Researcher: The target is Tetratrico peptide repeat group 5 domain-containing protein, from Bacillaceae.

Target sequence: MSNKEYDEAKVMLEAMINDSPEDPVINYHCAAVNDALGYETKAIPYYRRALENGVSGDLREAAYIQLGSSYRCIGEYDFAGEVLEKGLSEFPENPAMKVFYNMTLYNKGDHKKAFTNMLADLVSGSSEEWIRKYEKALRFYSEDVDKVWR

Starting nanobody, numbered sequentially along the chain: QVQLQESGGGLVQPGGSLRLSCAASGFISDDSIMSWVRQAPGEGREWVSSIELSNGNTYYDDSVKGRFTIARDNVKNTLYLLMDSLKSDDTAVYYCTTLENNKTDYVTLLVWGQGTQVTVSS

A model of the two together, with the target as the first chain:
Amino acid sequence: MSNKEYDEAKVMLEAMINDSPEDPVINYHCAAVNDALGYETKAIPYYRRALENGVSGDLREAAYIQLGSSYRCIGEYDFAGEVLEKGLSEFPENPAMKVFYNMTLYNKGDHKKAFTNMLADLVSGSSEEWIRKYEKALRFYSEDVDKVWR
Amino acid sequence: QVQLQESGGGLVQPGGSLRLSCAASGFISDDSIMSWVRQAPGEGREWVSSIELSNGNTYYDDSVKGRFTIARDNVKNTLYLLMDSLKSDDTAVYYCTTLENNKTDYVTLLVWGQGTQVTVSS
């Protein structure tokens, strides 16, 4: 979409939010439009209000991921981790949320844990024949990826 | 992607009434916001009214409050704009729009109809 179309959406949403400032769906769309325009700092408060005011379903899952991603983009890795942990407590099997969480661990310097988690998730979630064929070995090595076997 | 087709425009005298319809083909999620936007000749686009599908809340620009009513028929998948007490300033092409998350990539998507002409002639 063009920036002009996003600006038009922003005008509509700002008019609606004046009348319903706590509305979770309107706050979500305000966040998503600012996010799409590259205004991560402006998007963050809207995502937070959407979550705090009980946005549900697919938008709730998306809001956790996108807020976590927005915090990551501005280098707020502790806030990103907190949001994505809470999201995973509510949506423990969301594969995108797991990826963003592990990217956040990587950003915080927890590289081994991030890699180990992503390897375990790959093994658990894959239907690929060659991954399934080596599942037992992959799980075994994921327990300590740096270990040397002599 | 949803497609939107407006109808119901026409020529009307000041003080008259019209009902615009916007037929949607395809799925529109309950998380979407549907809107009417108008464009007078030589002017930019102007937001008129919106309805939030999740709860039915309606929103109006100050210039149309009390005169226009937005409504949705979920069974027919149709958006309406009931226009009363029409003025010459209401002359414009009226567009139906939907604001939604694209399920393919979760990017915000604004979808436009083709427009229907409303002319208020004194």
């Amino acid at each position: 979409m063009s920036n002009k179309e996003y600006d038009e959406a922003k005008v509509m949403l700002e008019a609606m939010i004046n009348d319903s400032p706590e509305d979770p769906v309107i706050n979500y769309h305000c966040a998503a439009v600012n996010d799409a325009l590259g205004y991560e700092t402006k998007a963050i408060p809207y995502y937070r209000r959407a979550l705090e005011n009980g946005v549900s379903g697919d938008l709730r899952e998306a809001a956790y991921i996108q807020l976590g991603s927005s915090y990551r983009c501005i280098g707020e890795y502790d806030f990103a981790g907190e949001v994505l942990e809470k999201g995973l407590s509510e949506f423990p099997e969301n594969p995108a949320m797991k990826v963003f969480y592990n990217m956040t661990l990587y950003n915080k310097g927890d590289h081994k844990k991030a890699f180990t988690n992503m390897l375990a998730d790959l093994v658990s979630g894959s239907s690929e024949e060659w991954i399934r064929k080596y599942e037992k070995a992959l799980r075994f090595y994921s327990e300590d990826v740096d270990k040397v076997w002599r | 992607q949803v497609q939107l087709q407006e109808s119901g425009g026409g020529l009307v005298q000041p003080g008259g009434s019209l009902r615009l319809s916007c037929a949607a083909s395809g799925f529109i999620s309950d998380d979407s916001i549907m809107s009417w936007v108008r464009q007078a000749p030589g002017e930019g686009r102007e937001w008129v009214s919106s309805i939030e599908l999740s709860n039915g809340n309606t929103y109006y620009d100050d210039s149309v409050k009390g005169r226009f009513t937005i409504a949705r028929d979920n069974v027919k998948n149709t958006l309406y704009l009931l226009m009363d007490s029409l003025k010459s300033d209401d002359t414009a092409v009226y567009y139906c729009t939907t604001l939604e998350n694209n399920k393919t990539d979760y990017v915000t998507l604004l979808v436009w109809g083709q427009g229907t002409q409303v002319t208020v002639s004194s």

Modeller: Every structure and outcome here is a computed prediction, with no binding measurements behind it.

Researcher: What happens with glycine in place of the binder's Tyr106 and isoleucine in place of Leu110, both in CDR3?

Modeller: Predicted binding is about the same, so the starting design remains the reference, the best so far, on which each step builds. Position 106 only grazes the target with either residue. Leu110 rests on target Met12, whereas isoleucine meets target Met1 and Ala9, exchanging one nonpolar surface for another.

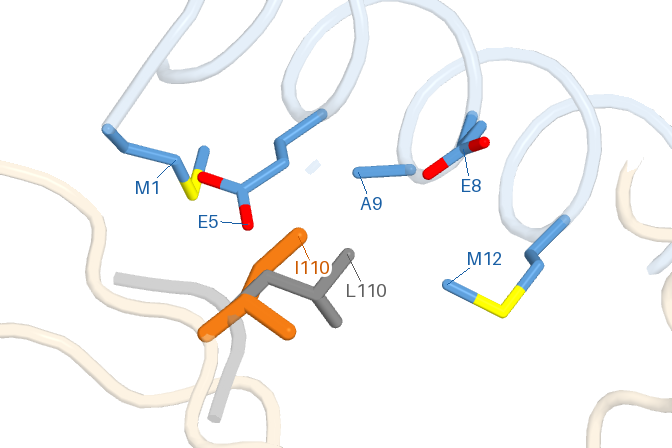
Isoleucine (orange) in place of Leu110 (gray), with target Met1, Glu5, Glu8, Ala9 and Met12 in blue. Dashes in these pictures mark polar contacts in a single prediction; the description keeps to bonds found in a majority of the models.

Researcher: And phenylalanine in place of Ile33 in CDR1, with histidine in place of Leu110?

Modeller: The pair makes no clear difference to predicted binding. Phenylalanine keeps target Met16 and His29 and adds Val25 and Ile26, while histidine trades target Met12 for Met1 and Ala9. Binder Glu52 and Leu99 lose target Ile26 and His29 respectively, which may offset the ring's wider reach.

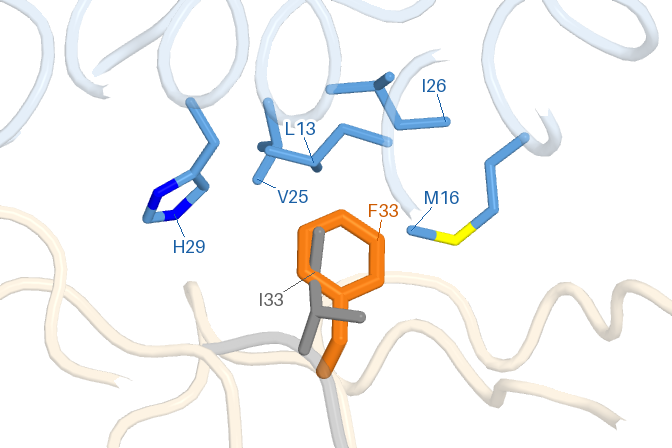
Phenylalanine in place of Ile33, with target Leu13, Met16, Val25, Ile26 and His29.

Researcher: What about isoleucine in place of Ser50 in CDR2?

Modeller: That design is predicted to bind much more weakly. Serine sits against target Met16, and isoleucine also reaches Ile26. However, binder Asn55 loses its hydrogen bond to target Asp23, and binder Leu110 shifts from target Met12 to Ala9. The branched side chain may be too bulky here, displacing other parts of the interface.

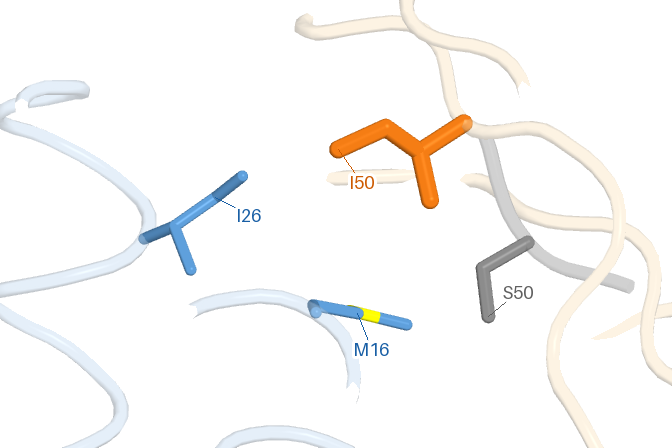
Isoleucine in place of Ser50, with target Met16 and Ile26.

Researcher: Isoleucine in place of Asp31 in CDR1, and serine in place of Leu99 in CDR3?

Modeller: Predicted binding is far weaker. Position 31 retains its backbone hydrogen bond to target His29 and its contact with Leu59. Leu99 lies against target Leu13 and His29, but serine only brushes His29. Losing that nonpolar bulk is a plausible cause, though neither replacement is isolated.

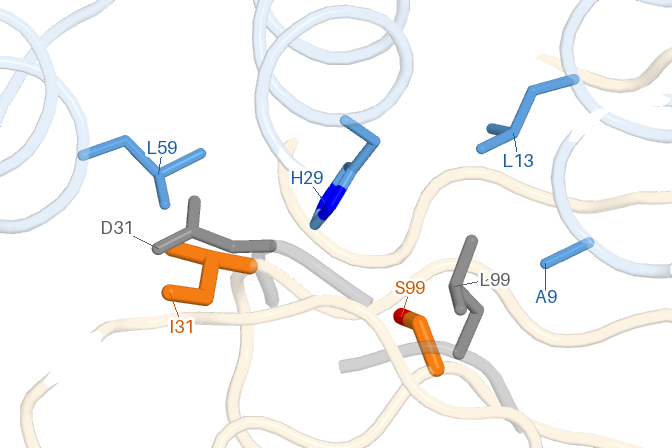
Isoleucine in place of Asp31 and serine in place of Leu99, with target Ala9, Leu13, His29 and Leu59.

Researcher: How does tyrosine in place of Glu52 in CDR2 fare?

Modeller: It is predicted to bind more weakly. Glutamate contacts target Ile26 and sits near the similarly charged Asp23. Tyrosine removes that pairing and leans on target Val25, but hydrogen bonds from binder Asn55 and the Asp31 backbone disappear. The large ring may unsettle its surroundings, despite a new bond from binder Tyr59 to target Asp23.

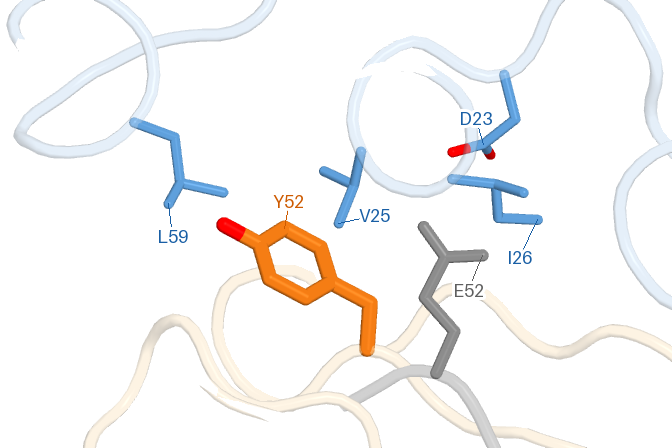
Tyrosine in place of Glu52, with target Asp23, Val25, Ile26 and Leu59.

Researcher: Phenylalanine in place of Leu99, with asparagine in place of Lys103, also in CDR3?

Modeller: Modelled binding stays level with the reference. Phenylalanine keeps target Leu13 and exchanges His29 for Ala9 and Met12, preserving nonpolar contact. Asparagine gives up lysine's salt bridge to target Asp58 and finds no lasting partner, so that bridge is either dispensable or compensated for.

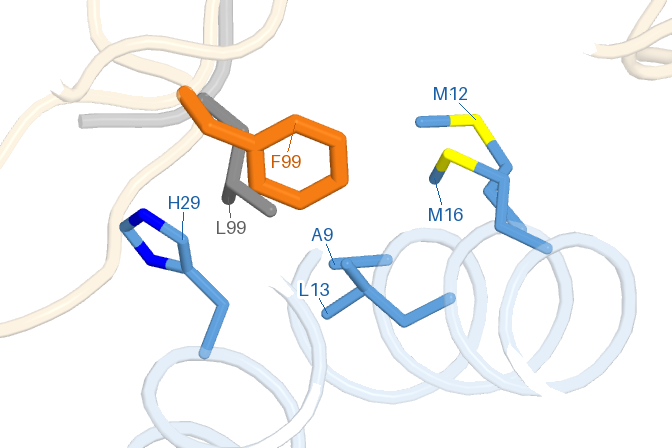
Phenylalanine in place of Leu99, with target Ala9, Met12, Leu13, Met16 and His29.

Researcher: Isoleucine in place of both Ser54, in CDR2, and Leu110?

Modeller: Predicted binding is essentially unchanged. Either side chain at 54 merely skims target Val25, leaving little for added bulk to bury against. Position 110 moves from target Met12 to Met1 and Glu5. Binder Asn55 loses its hydrogen bond here too, so that loss alone seems insufficient to explain the earlier setbacks.

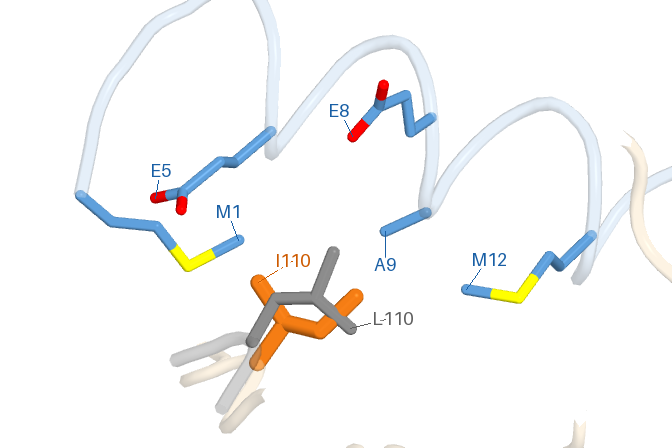
Isoleucine in place of Leu110, with target Met1, Glu5, Glu8, Ala9 and Met12.

Researcher: What of threonine in place of Ile33, plus methionine in place of Tyr59 in CDR2?

Modeller: This version is predicted to bind more weakly. Smaller, more polar threonine loses isoleucine's close fit against target Met16 and His29. Methionine keeps target Ser20 and Ile26, but lacks tyrosine's contacts with Met16 and Asp19 and its hydrogen bond to Ser20. Both replacements withdraw from Met16, and either could be responsible.

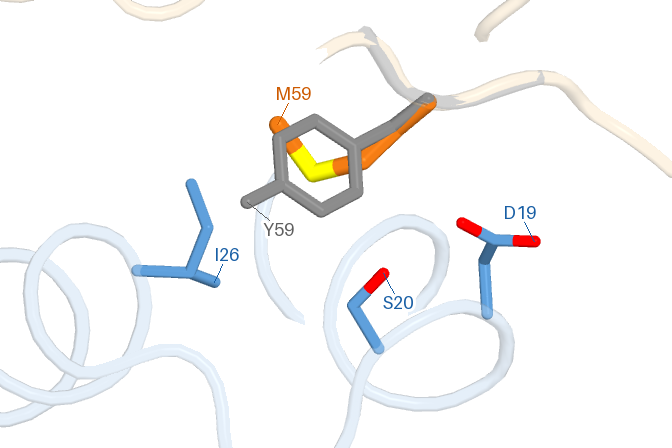
Methionine in place of Tyr59, the old binder overlaid on the new pose, with target Asp19, Ser20 and Ile26.

Researcher: Arginine in place of Ser54?

Modeller: Expected binding hardly moves. Serine's glancing contact with target Val25 becomes an equally faint one with Ser56, and the new charge forms no salt bridge. Position 54 appears to be peripheral.

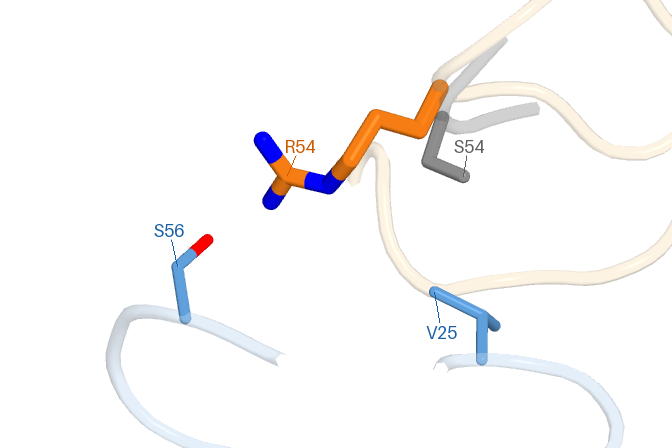
Arginine in place of Ser54, with target Val25 and Ser56.

Researcher: In CDR3, leucine in place of Glu100 and aspartate in place of Asn101?

Modeller: The design is predicted to bind about as tightly as the reference. Glu100 scarcely reaches target His29, and leucine has no consistent partner. Asn101 rests on target Leu59, while aspartate only brushes Tyr28 and Leu59. Neither original side chain seems to contribute much.

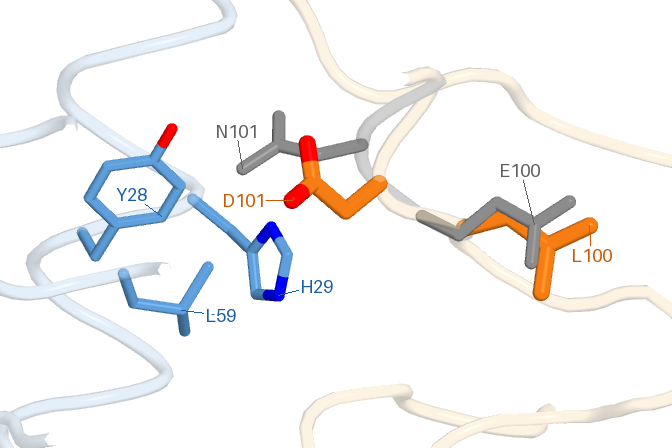
Aspartate in place of Asn101 and leucine in place of Glu100, with target Tyr28, His29 and Leu59.

Researcher: And phenylalanine in place of Tyr59?

Modeller: Predicted binding holds steady. Removing the hydroxyl removes the hydrogen bond to target Ser20, but the ring still covers Met16, Asp19, Ser20 and Ile26. This suggests the hydroxyl is expendable as long as the ring stays.

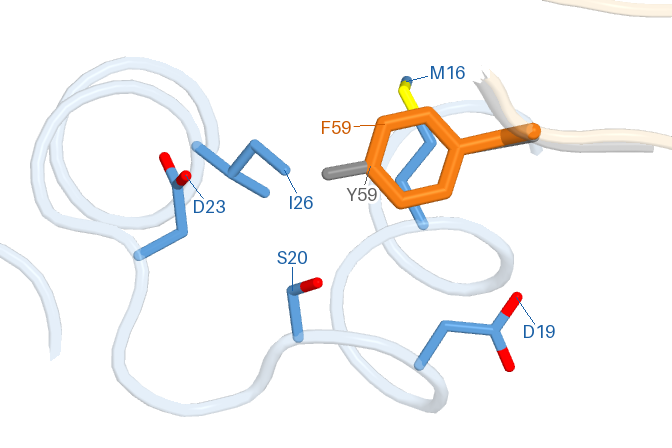
Phenylalanine in place of Tyr59, with target Met16, Asp19, Ser20, Asp23 and Ile26.

Researcher: Leucine in place of Glu52, together with isoleucine in place of Thr108 in CDR3?

Modeller: The pair is predicted to bind more tightly, and both replacements enter the reference. Leucine keeps target Ile26, adds Val25 and removes the negative charge beside Asp23, with less bulk than tyrosine. Threonine contacts target Val33 and makes a backbone hydrogen bond to Tyr6; isoleucine loses that bond but nestles against Tyr6, His29, Ala32 and Val33. Charge relief and broader nonpolar contact could each help, but this step cannot separate them.

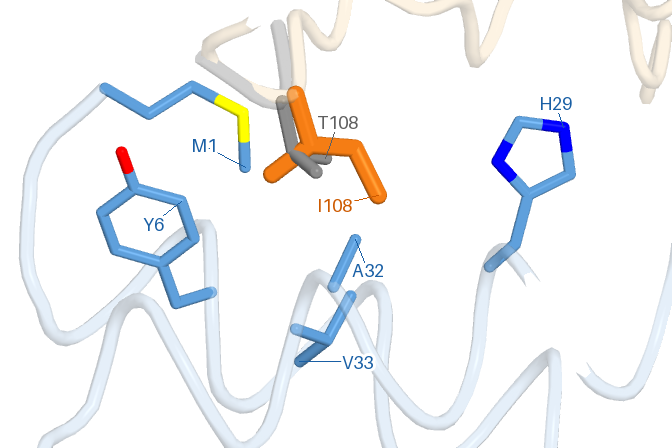
Isoleucine in place of Thr108, with target Met1, Tyr6, His29, Ala32 and Val33.

Researcher: What does tyrosine in place of Asn101 do?

Modeller: Predicted binding tightens, making this the new reference. In the preceding design, asparagine hydrogen-bonds to target Tyr28 and contacts Tyr28 and Leu59. Tyrosine gives up the bond but spreads across Tyr28, Asp58, Leu59 and Ala62. Its ring probably covers helical surface that the shorter asparagine and aspartate cannot.

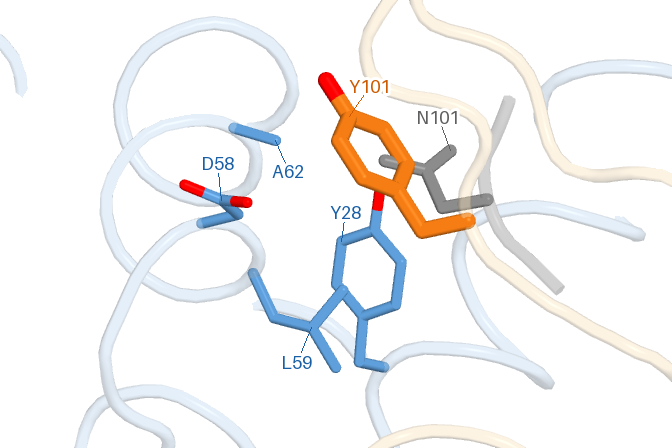
Tyrosine in place of Asn101, with target Tyr28, Asp58, Leu59 and Ala62.

Researcher: Proline in place of Asp31, and lysine in place of Glu100?

Modeller: The result is predicted to bind more weakly, so neither is kept. Proline contacts target Leu59 as aspartate does, lysine loses a faint touch on target His29, and binder Leu99 leaves target Met12. These small changes do not clearly explain the outcome.

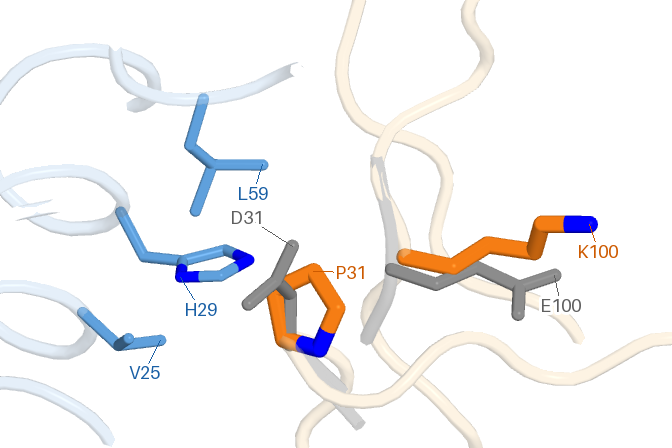
Proline in place of Asp31 and lysine in place of Glu100, with target Val25, His29 and Leu59.

Researcher: Valine in place of Leu110?

Modeller: Weaker binding is predicted. Both side chains meet target Met1, but binder Ile108 loses its packing against target Tyr6 and Val33, while gaining a backbone hydrogen bond to Tyr6. The binder's framework Trp112 also loses its hydrogen bond to target Glu5. Shorter valine may act indirectly by shifting its neighbours.

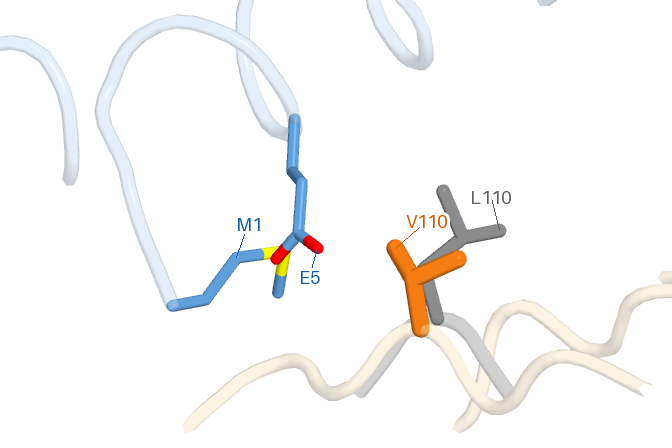
Valine in place of Leu110, with target Met1 and Glu5.

Researcher: Aspartate in place of Asn55 in CDR2, with isoleucine in place of Leu110?

Modeller: This pair is predicted to bind more weakly, and the reference stands. Asparagine's hydrogen bond to target Asp23 gives way to neighbouring negative charges. Isoleucine keeps target Met1 and adds Glu5. Repulsion is the likelier cause, since earlier pairs containing Ile110 make little difference, though they build on another reference.

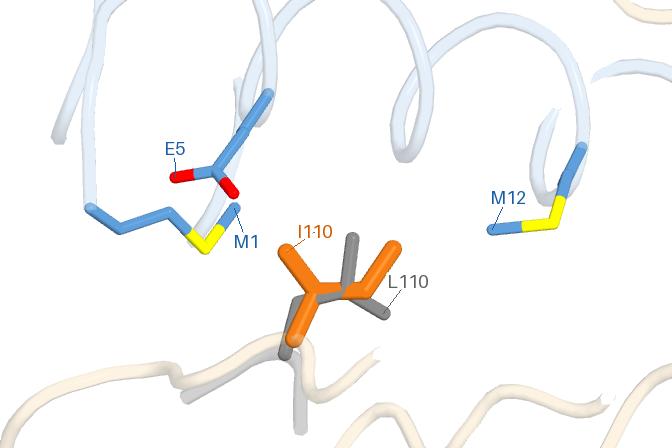
Isoleucine in place of Leu110, with target Met1, Glu5 and Met12.

Researcher: Alanine in place of Tyr106 and glutamine in place of Leu109, both in CDR3?

Modeller: The design is predicted to bind more tightly, and both are kept. Before and after, position 106 only grazes target Gln66, and 109 target Met1, so direct contacts offer no explanation. Elsewhere, binder Ile33, Leu99 and Leu110 gain target Met12, Met1 and Glu5 respectively, perhaps because the loop settles differently.

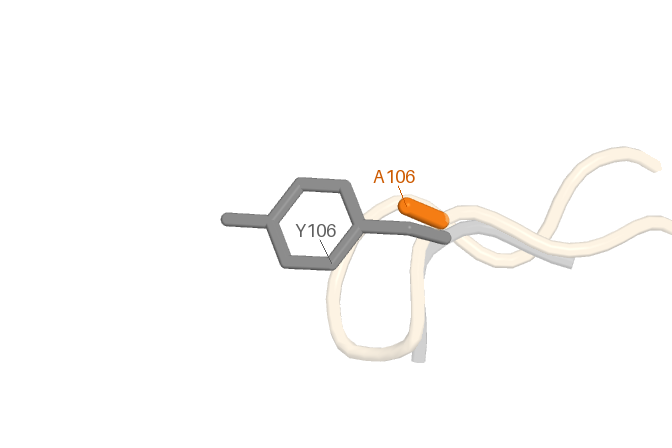
Alanine in place of Tyr106, with no target residue near enough to draw.

Researcher: Which design is best overall?

Modeller: That latest reference, carrying Leu52, Tyr101, Ala106, Ile108 and Gln109. It is predicted to bind much more tightly than the start, with a confidently modelled interface.

Final sequence: QVQLQESGGGLVQPGGSLRLSCAASGFISDDSIMSWVRQAPGEGREWVSSILLSNGNTYYDDSVKGRFTIARDNVKNTLYLLMDSLKSDDTAVYYCTTLEYNKTDAVIQLVWGQGTQVTVSS

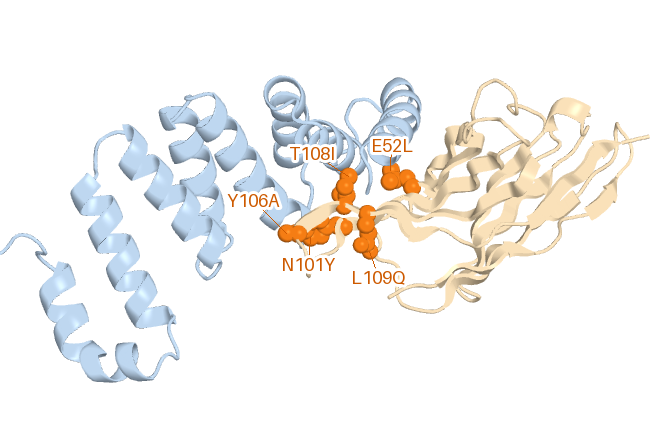
The final complex, target pale blue and binder pale orange, with side chains that differ from the start as orange spheres.

Researcher: What does this target want from a binder?

Modeller: The predictions favor well-fitted nonpolar side chains along its helices. Binder Ile33, Trp47 and Leu99 together cover the patch around target Met12, Met16 and His29. Aromatic rings suit binder position 59, over target Met16 and Ile26, and position 101, against target Tyr28 and Leu59. Binder Leu52 and Ile108 are favored as a pair, as are the peripheral Ala106 and Gln109.

Polar contacts accompany that packing. Binder Arg45 and Lys103 form salt bridges with target Glu8 and Asp58, while binder Asn55, Trp112 and the Asp31 backbone hydrogen-bond to target Asp23, Glu5 and His29 respectively, though not all appear essential.

The predictions also favor keeping binder position 50 small and leucine rather than valine at 110, and avoiding tyrosine at 52. Less certainly, because the evidence comes from paired replacements, they disfavor small polar residues at 33 and 99, methionine at 59, and negative charge facing target Asp23.